Reading an Antibody Interface on an Excisionase-Family Protein

Start with an aspartate. It lies on a helix near the end of the target's chain, with leucine, valine and isoleucine close by, so a binder must satisfy a negative charge and cover greasy surface in the same small area. What kind of side chain can do both? Keep that question in mind as we work through the substitutions.

The target is a DNA-binding domain-containing protein of the excisionase family, from Pseudomonas abietaniphila. The binder is an antibody Fv, made of two chains, VH and VL. Every structure and outcome here is computed by a prediction model, not measured, and real binding may differ.

Target sequence: MSQPQPVTPLALGIDDAATAIGVARSALYAIVARGEIESFKLGKRRLILVKNLDAYINRVAKEGAR

Starting design: VH: QVQLQESGPGLVKPSETLSLTCTVSGGSISSSRVSWGWIRQPPGKGLEWIGSIVPSAYAIYNPSLKSRVTISVDTSKNQFSLKMNSMTAADTAVYYCARQVGVYDDDDDDSSQQRFDYWGQGTLVTVSS VL: QSALTQPPSVSGAPGQRVAISCTGSSAKIGAGDPVHWYQQLPRTAPKLLIYGNNKRPSGVPDRFSGSQSGTSASLVITGLQPEDEADYFCQSYVFRPILNVFGTGTKVTVL

Residues are numbered sequentially along each chain as shown. Our aspartate is target Asp54. In the starting model VH Tyr58 hydrogen-bonds to it and packs on target Leu12, Ala20, Val50, Leu53 and Ile57. At another edge, VL Arg96 forms a salt bridge with target Glu63. Each step below is judged against the working design, the best so far.

Step 1 makes three substitutions together: VH Arg33Trp in CDR-H1, VH Ser56Gln in CDR-H2 and VL Ile98Leu in CDR-L3. What's the verdict on the set?

Prediction: unfavourable, with much weaker binding; the working design stays as it was. Arg33 only grazed target Thr19, Ser56 hydrogen-bonded to target Asp16, and Ile98 packed on target Ile21 and Ile57. With the changes, the model finds no placement it trusts, so there are no new contacts to read. Bulky tryptophan may crowd its surroundings, but the blame can't be divided among the three.

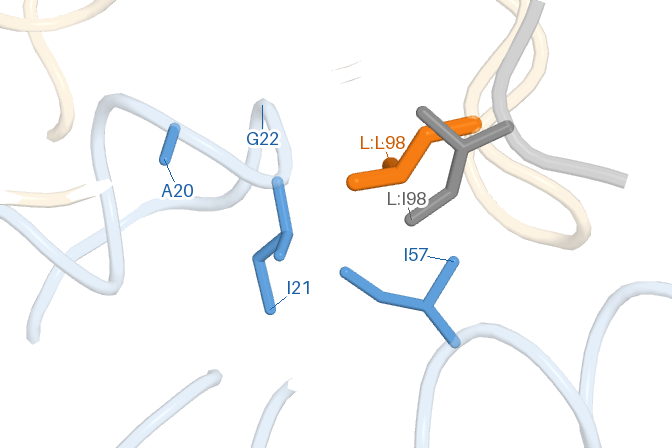
VL Ile98Leu laid onto the earlier design's pose, with the old side chain gray, the new one orange and target Ala20, Ile21, Gly22 and Ile57 blue. Only one of the repeated predictions is pictured each time, with dashes for its possible hydrogen bonds; the discussion ignores those that don't recur across predictions.

Step 2 is VL Tyr93Phe, in CDR-L3, which removes one hydroxyl. Does it improve binding to the target?

Prediction: yes, by a large margin, and Phe93 joins the working design. Tyr93 hydrogen-bonded to the backbone of target Ile21 and packed on target Gly22; Phe93 keeps only the packing. Elsewhere, VH Val103 moves from target Thr19 to Val23 and Ala24, and VH Asp105 gains a hydrogen bond to the backbone of target Ser26. Perhaps a purely nonpolar ring suits this spot better, though the contacts alone don't explain so large a gain.

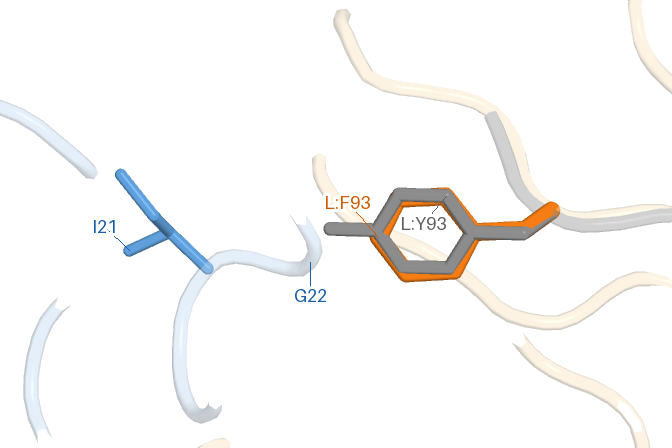
VL Tyr93Phe beside target Ile21 and Gly22.

Step 3 is VH Ser56Met, in CDR-H2. Comment on whether it favours or disfavours binding to the target.

Prediction: it strongly disfavours binding, and Ser56 stays. The serine hydrogen-bonded to target Asp16 through both its backbone and its side chain. The methionine version gives no dependable pose. A likely factor is that methionine's side chain can't replace the serine's hydrogen bond to that acid.

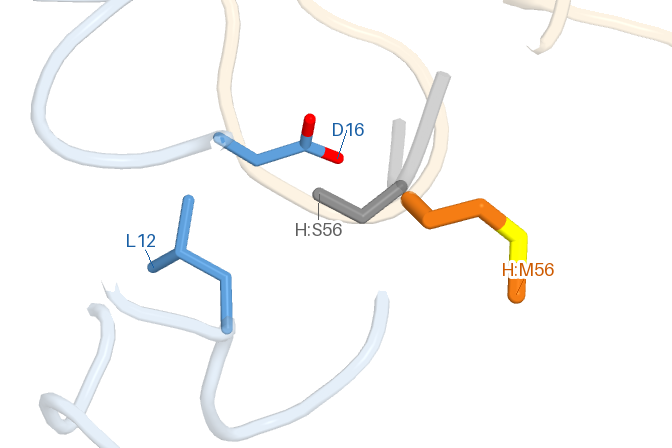
VH Ser56Met laid onto the earlier design's pose, with target Leu12 and Asp16.

Step 4 is VH Ser35Lys, in CDR-H1, where the serine just grazes target Thr19. Is it a gain-of-affinity substitution?

Prediction: no, it sharply reduces affinity, and the working design keeps Ser35. The model can't place the lysine version reliably. Lysine is much longer than serine and charged, so it may not be accommodated in this setting, but no contacts are available to test that idea.

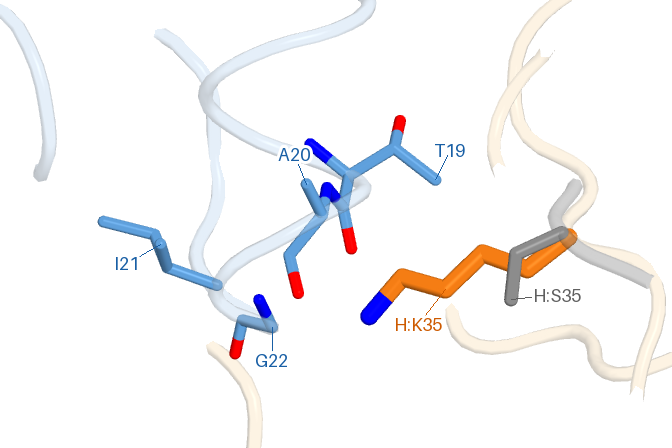
VH Ser35Lys laid onto the earlier design's pose, with target Thr19, Ala20, Ile21 and Gly22.

Step 5 combines VH Pro55Asp and VH Tyr58His, both in CDR-H2, with VL Pro97Arg in CDR-L3. True or false: relative to the working design, the set would favour binding to the target.

Prediction: false; it would strongly disfavour binding, so none is carried forward. Pro55 grazed target Asp16, Tyr58 held target Asp54 and its greasy neighbours, and Pro97 packed on target Ala61. No trusted pose remains. Asp55 would bring a negative charge towards target Asp16, a plausible source of repulsion, but the step doesn't separate the three effects.

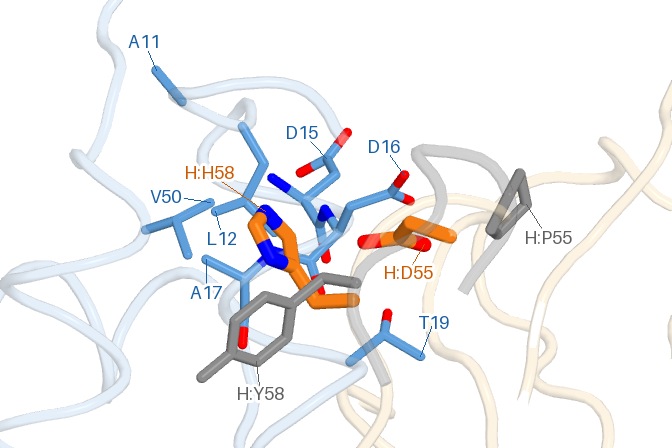
VH Tyr58His and VH Pro55Asp laid onto the earlier design's pose, with target Ala11, Leu12, Asp15, Asp16, Ala17, Thr19 and Val50.

Step 6 changes that tyrosine alone: VH Tyr58Glu. Say whether it raises binding.

Prediction: it doesn't; it lowers it greatly, and Tyr58 stays. The tyrosine packed on six target residues, Leu12, Ala20, Val50, Leu53, Asp54 and Ile57, and hydrogen-bonded to Asp54. With glutamate, the pose is no longer credible. The probable reason is that glutamate gives up the aromatic ring and sets a negative charge near another.

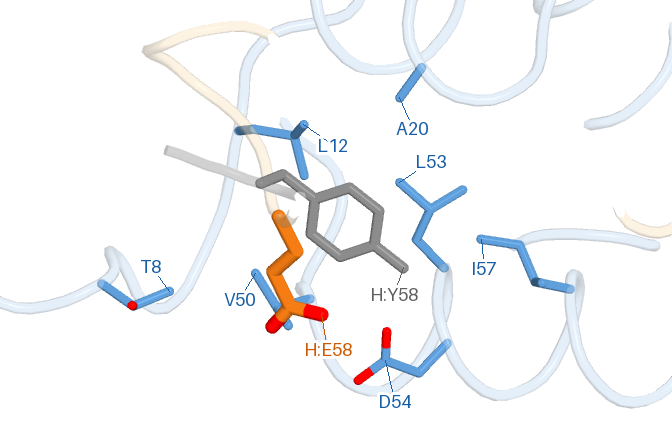
VH Tyr58Glu laid onto the earlier design's pose, with target Thr8, Leu12, Ala20, Val50, Leu53, Asp54 and Ile57.

Step 7 joins VH Ser35Lys to two CDR-H2 substitutions, VH Val54Ile and VH Ala57Gly. What's the verdict?

Prediction: favourable; binding improves, and all three enter the working design. Lys35 now hydrogen-bonds to the backbone of target Thr19 and Ala20 and packs on both. Ile54 keeps Val54's contacts with target Asp16, Thr19 and Ala20 and adds Leu12. Gly57, like Ala57, only skims the target. Ser56 loses its backbone hydrogen bond to target Asp16. The extra reach of lysine and isoleucine probably helps, but the gain belongs to the set, since lysine alone fared badly at Step 4.

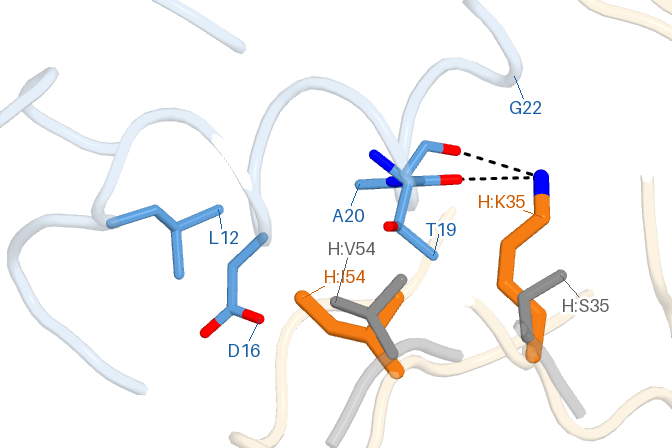
VH Val54Ile and VH Ser35Lys beside target Leu12, Asp16, Thr19, Ala20 and Gly22.

Step 8 is VL Ile98Trp, in CDR-L3, where the isoleucine packs on target Ile21, Ile57 and Val60. Does it improve binding to the target?

Prediction: no, it makes binding much worse, and Ile98 is retained. Trp98 keeps those contacts, adds target Tyr56 and hydrogen-bonds to the backbone of Ile21. Yet VH Lys35 and VH Ser112 each lose a hydrogen bond to the target, and VL Phe93 leaves target Gly22. Tryptophan's bulk may disturb its neighbours more than its own contacts repay.

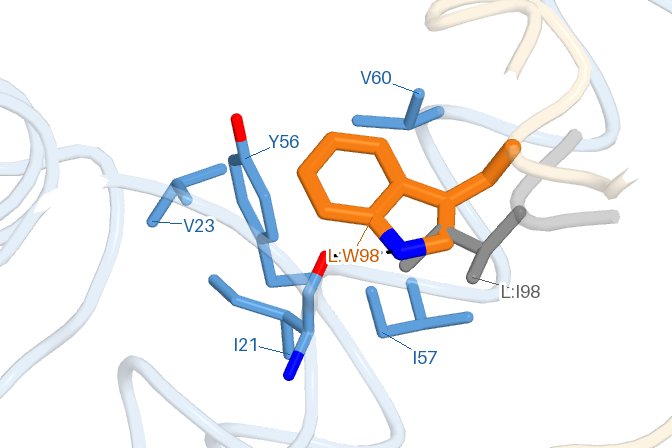
VL Ile98Trp beside target Ile21, Val23, Tyr56, Ile57 and Val60.

Step 9 is VH Ser56Met, now tried in the updated working design. Comment on whether it favours or disfavours binding to the target.

Prediction: it favours binding, and Met56 is carried forward. Here Ser56 merely grazed target Val7, Pro9, Leu12 and Asp16, while Met56 packs on Asp16. With the serine's hydrogen bonds already gone, a longer side chain plausibly has more to offer than it did at Step 3.

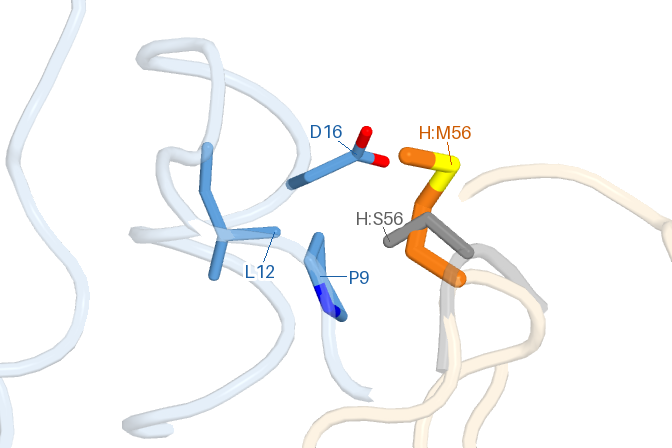
VH Ser56Met beside target Pro9, Leu12 and Asp16.

Step 10 is VL Leu99Arg, at the far end of CDR-L3. Is it a gain-of-affinity substitution?

Prediction: no, it reduces affinity, and Leu99 stays. Neither residue has a steady contact with the target, so the interface doesn't explain the loss. An effect within the antibody is possible, but nothing here shows one.

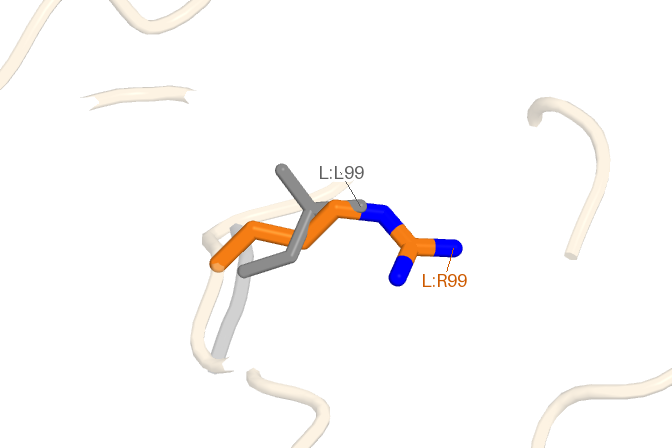
VL Leu99Arg, with no target residue close enough to be drawn.

Step 11 is VH Ser111Asn, in CDR-H3. True or false: relative to the working design, it would favour binding to the target.

Prediction: false; binding would be about the same, and Ser111 is kept. The serine brushed target Ala24 and the asparagine has no steady contact. Swapping one small polar residue for another probably matters little at so slight a touch.

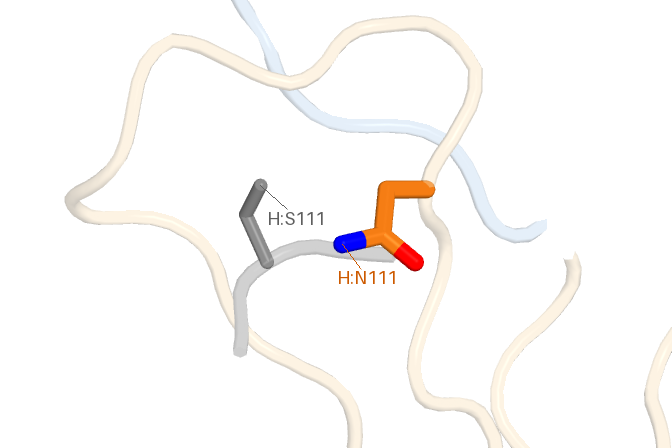
VH Ser111Asn, with the old binder laid onto the new pose and no target residue close enough to be drawn.

Step 12 is VL Pro34Leu, in CDR-L1. Say whether it raises binding.

Prediction: it doesn't; binding is roughly flat, and Pro34 stays. Neither side chain steadily touches the target, which fits the lack of any clear effect.

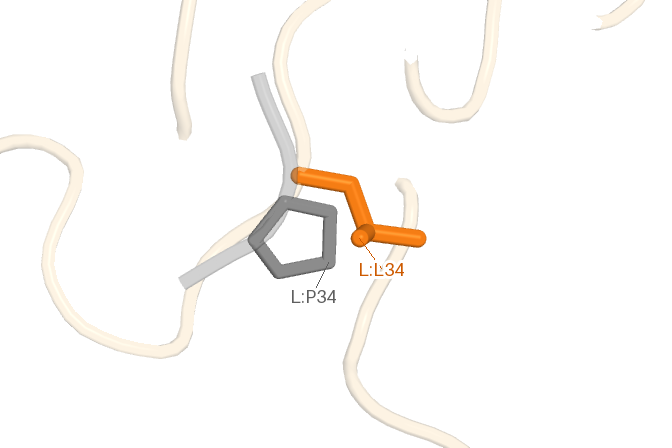
VL Pro34Leu, with no target residue close enough to be drawn.

Step 13 is VH Arg33His, in CDR-H1. What's the verdict?

Prediction: neutral. Binding is about unchanged, and Arg33 remains. Both residues only skim target Thr19, so the smaller side chain probably gives up little.

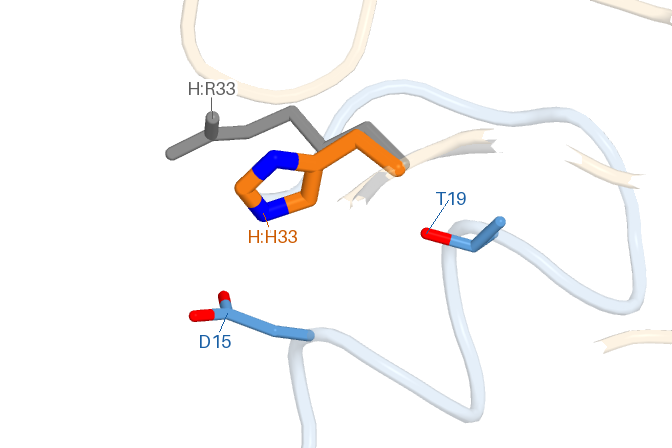
VH Arg33His beside target Asp15 and Thr19.

Step 14 is VH Ile60Gln, in CDR-H2, where the isoleucine packs on target Ala20, Ile21 and Ile57. Does it improve binding to the target?

Prediction: no, it makes binding far worse, and Ile60 stays. The model loses its reliable pose. Glutamine's polar end is likely a poor match for three nonpolar neighbours.

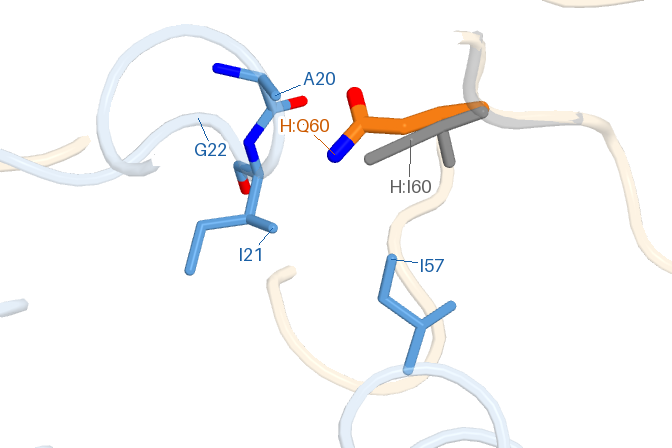
VH Ile60Gln laid onto the earlier design's pose, with target Ala20, Ile21, Gly22 and Ile57.

Step 15 is VL Phe93Arg, in CDR-L3. Comment on whether it favours or disfavours binding to the target.

Prediction: it strongly disfavours binding, and Phe93 is kept. The phenylalanine packed on target Gly22; with arginine no pose can be trusted. A charged, flexible chain is probably a poor stand-in for a nonpolar ring here.

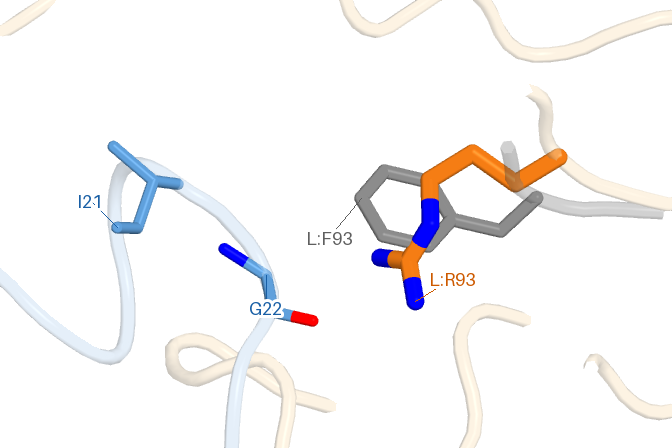
VL Phe93Arg laid onto the earlier design's pose, with target Ile21 and Gly22.

Step 16 groups VH Arg33Lys and VH Lys35Arg, in CDR-H1, with VH Gly57Ala in CDR-H2. Is the set a gain in affinity?

Prediction: no, it greatly reduces affinity, and all three are dropped. Lys35 had been hydrogen-bonding to the backbone of target Thr19 and Ala20, while Arg33 and Gly57 made only glancing contacts. The new version has no dependable pose. Arginine keeps lysine's charge but is bulkier, which may matter, though the step can't show which substitution does the harm.

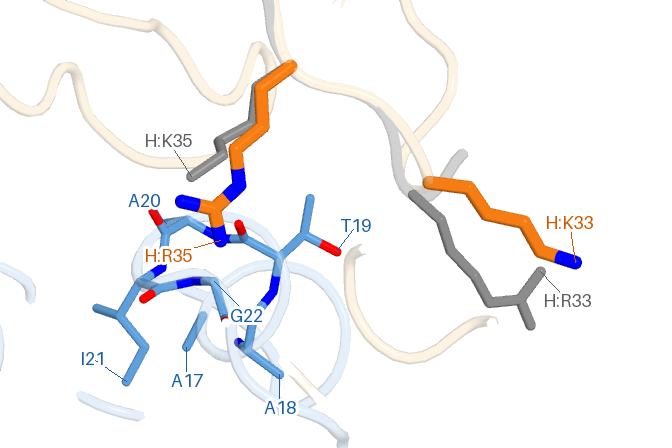
VH Lys35Arg and VH Arg33Lys laid onto the earlier design's pose, with target Ala17, Ala18, Thr19, Ala20, Ile21 and Gly22.

The best design overall is therefore the one reached at Step 9. It carries VL Tyr93Phe and VH Ser35Lys, Val54Ile, Ala57Gly and Ser56Met, and is predicted to bind far better than the start.

Best design: VH: QVQLQESGPGLVKPSETLSLTCTVSGGSISSSRVKWGWIRQPPGKGLEWIGSIIPMGYAIYNPSLKSRVTISVDTSKNQFSLKMNSMTAADTAVYYCARQVGVYDDDDDDSSQQRFDYWGQGTLVTVSS VL: QSALTQPPSVSGAPGQRVAISCTGSSAKIGAGDPVHWYQQLPRTAPKLLIYGNNKRPSGVPDRFSGSQSGTSASLVITGLQPEDEADYFCQSFVFRPILNVFGTGTKVTVL

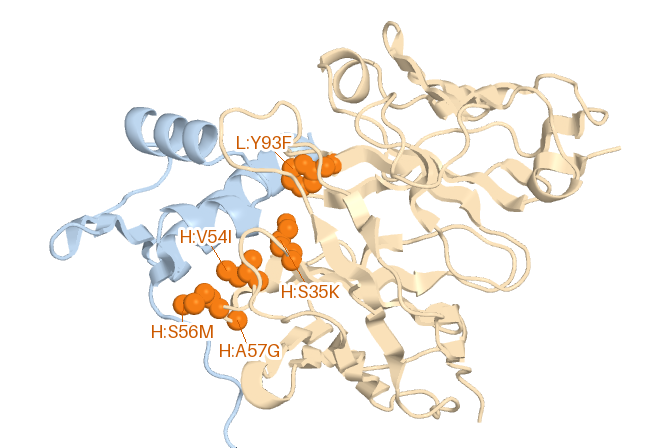
The whole final complex, target pale blue and binder pale orange, with the side chains that differ from the start as orange spheres.

So what does this target want from a binder? The predictions favour a tyrosine at VH 58, able to cover the greasy helix surface and hydrogen-bond to target Asp54; glutamate there is strongly disfavoured. They favour nonpolar side chains of moderate size at VH 60 and VL 98, against target Ala20, Ile21 and Ile57: glutamine fails at the first and tryptophan at the second. At VL 93, beside target Gly22, they prefer phenylalanine to tyrosine, and either to arginine.

Near target Thr19 and Ala20, lysine at VH 35 is favoured alongside Ile54 and Gly57, but not in the earlier setting without them. Methionine at VH 56 likewise helps only in the later setting, so a substitution that fails once may deserve another look after its surroundings change. VL Arg96, paired with target Glu63, was never varied; keeping it is sensible but untested. Finally, avoid assuming that more contacts mean better predicted binding, or that a residue away from the target is free to change: VL Ile98Trp and Leu99Arg argue otherwise.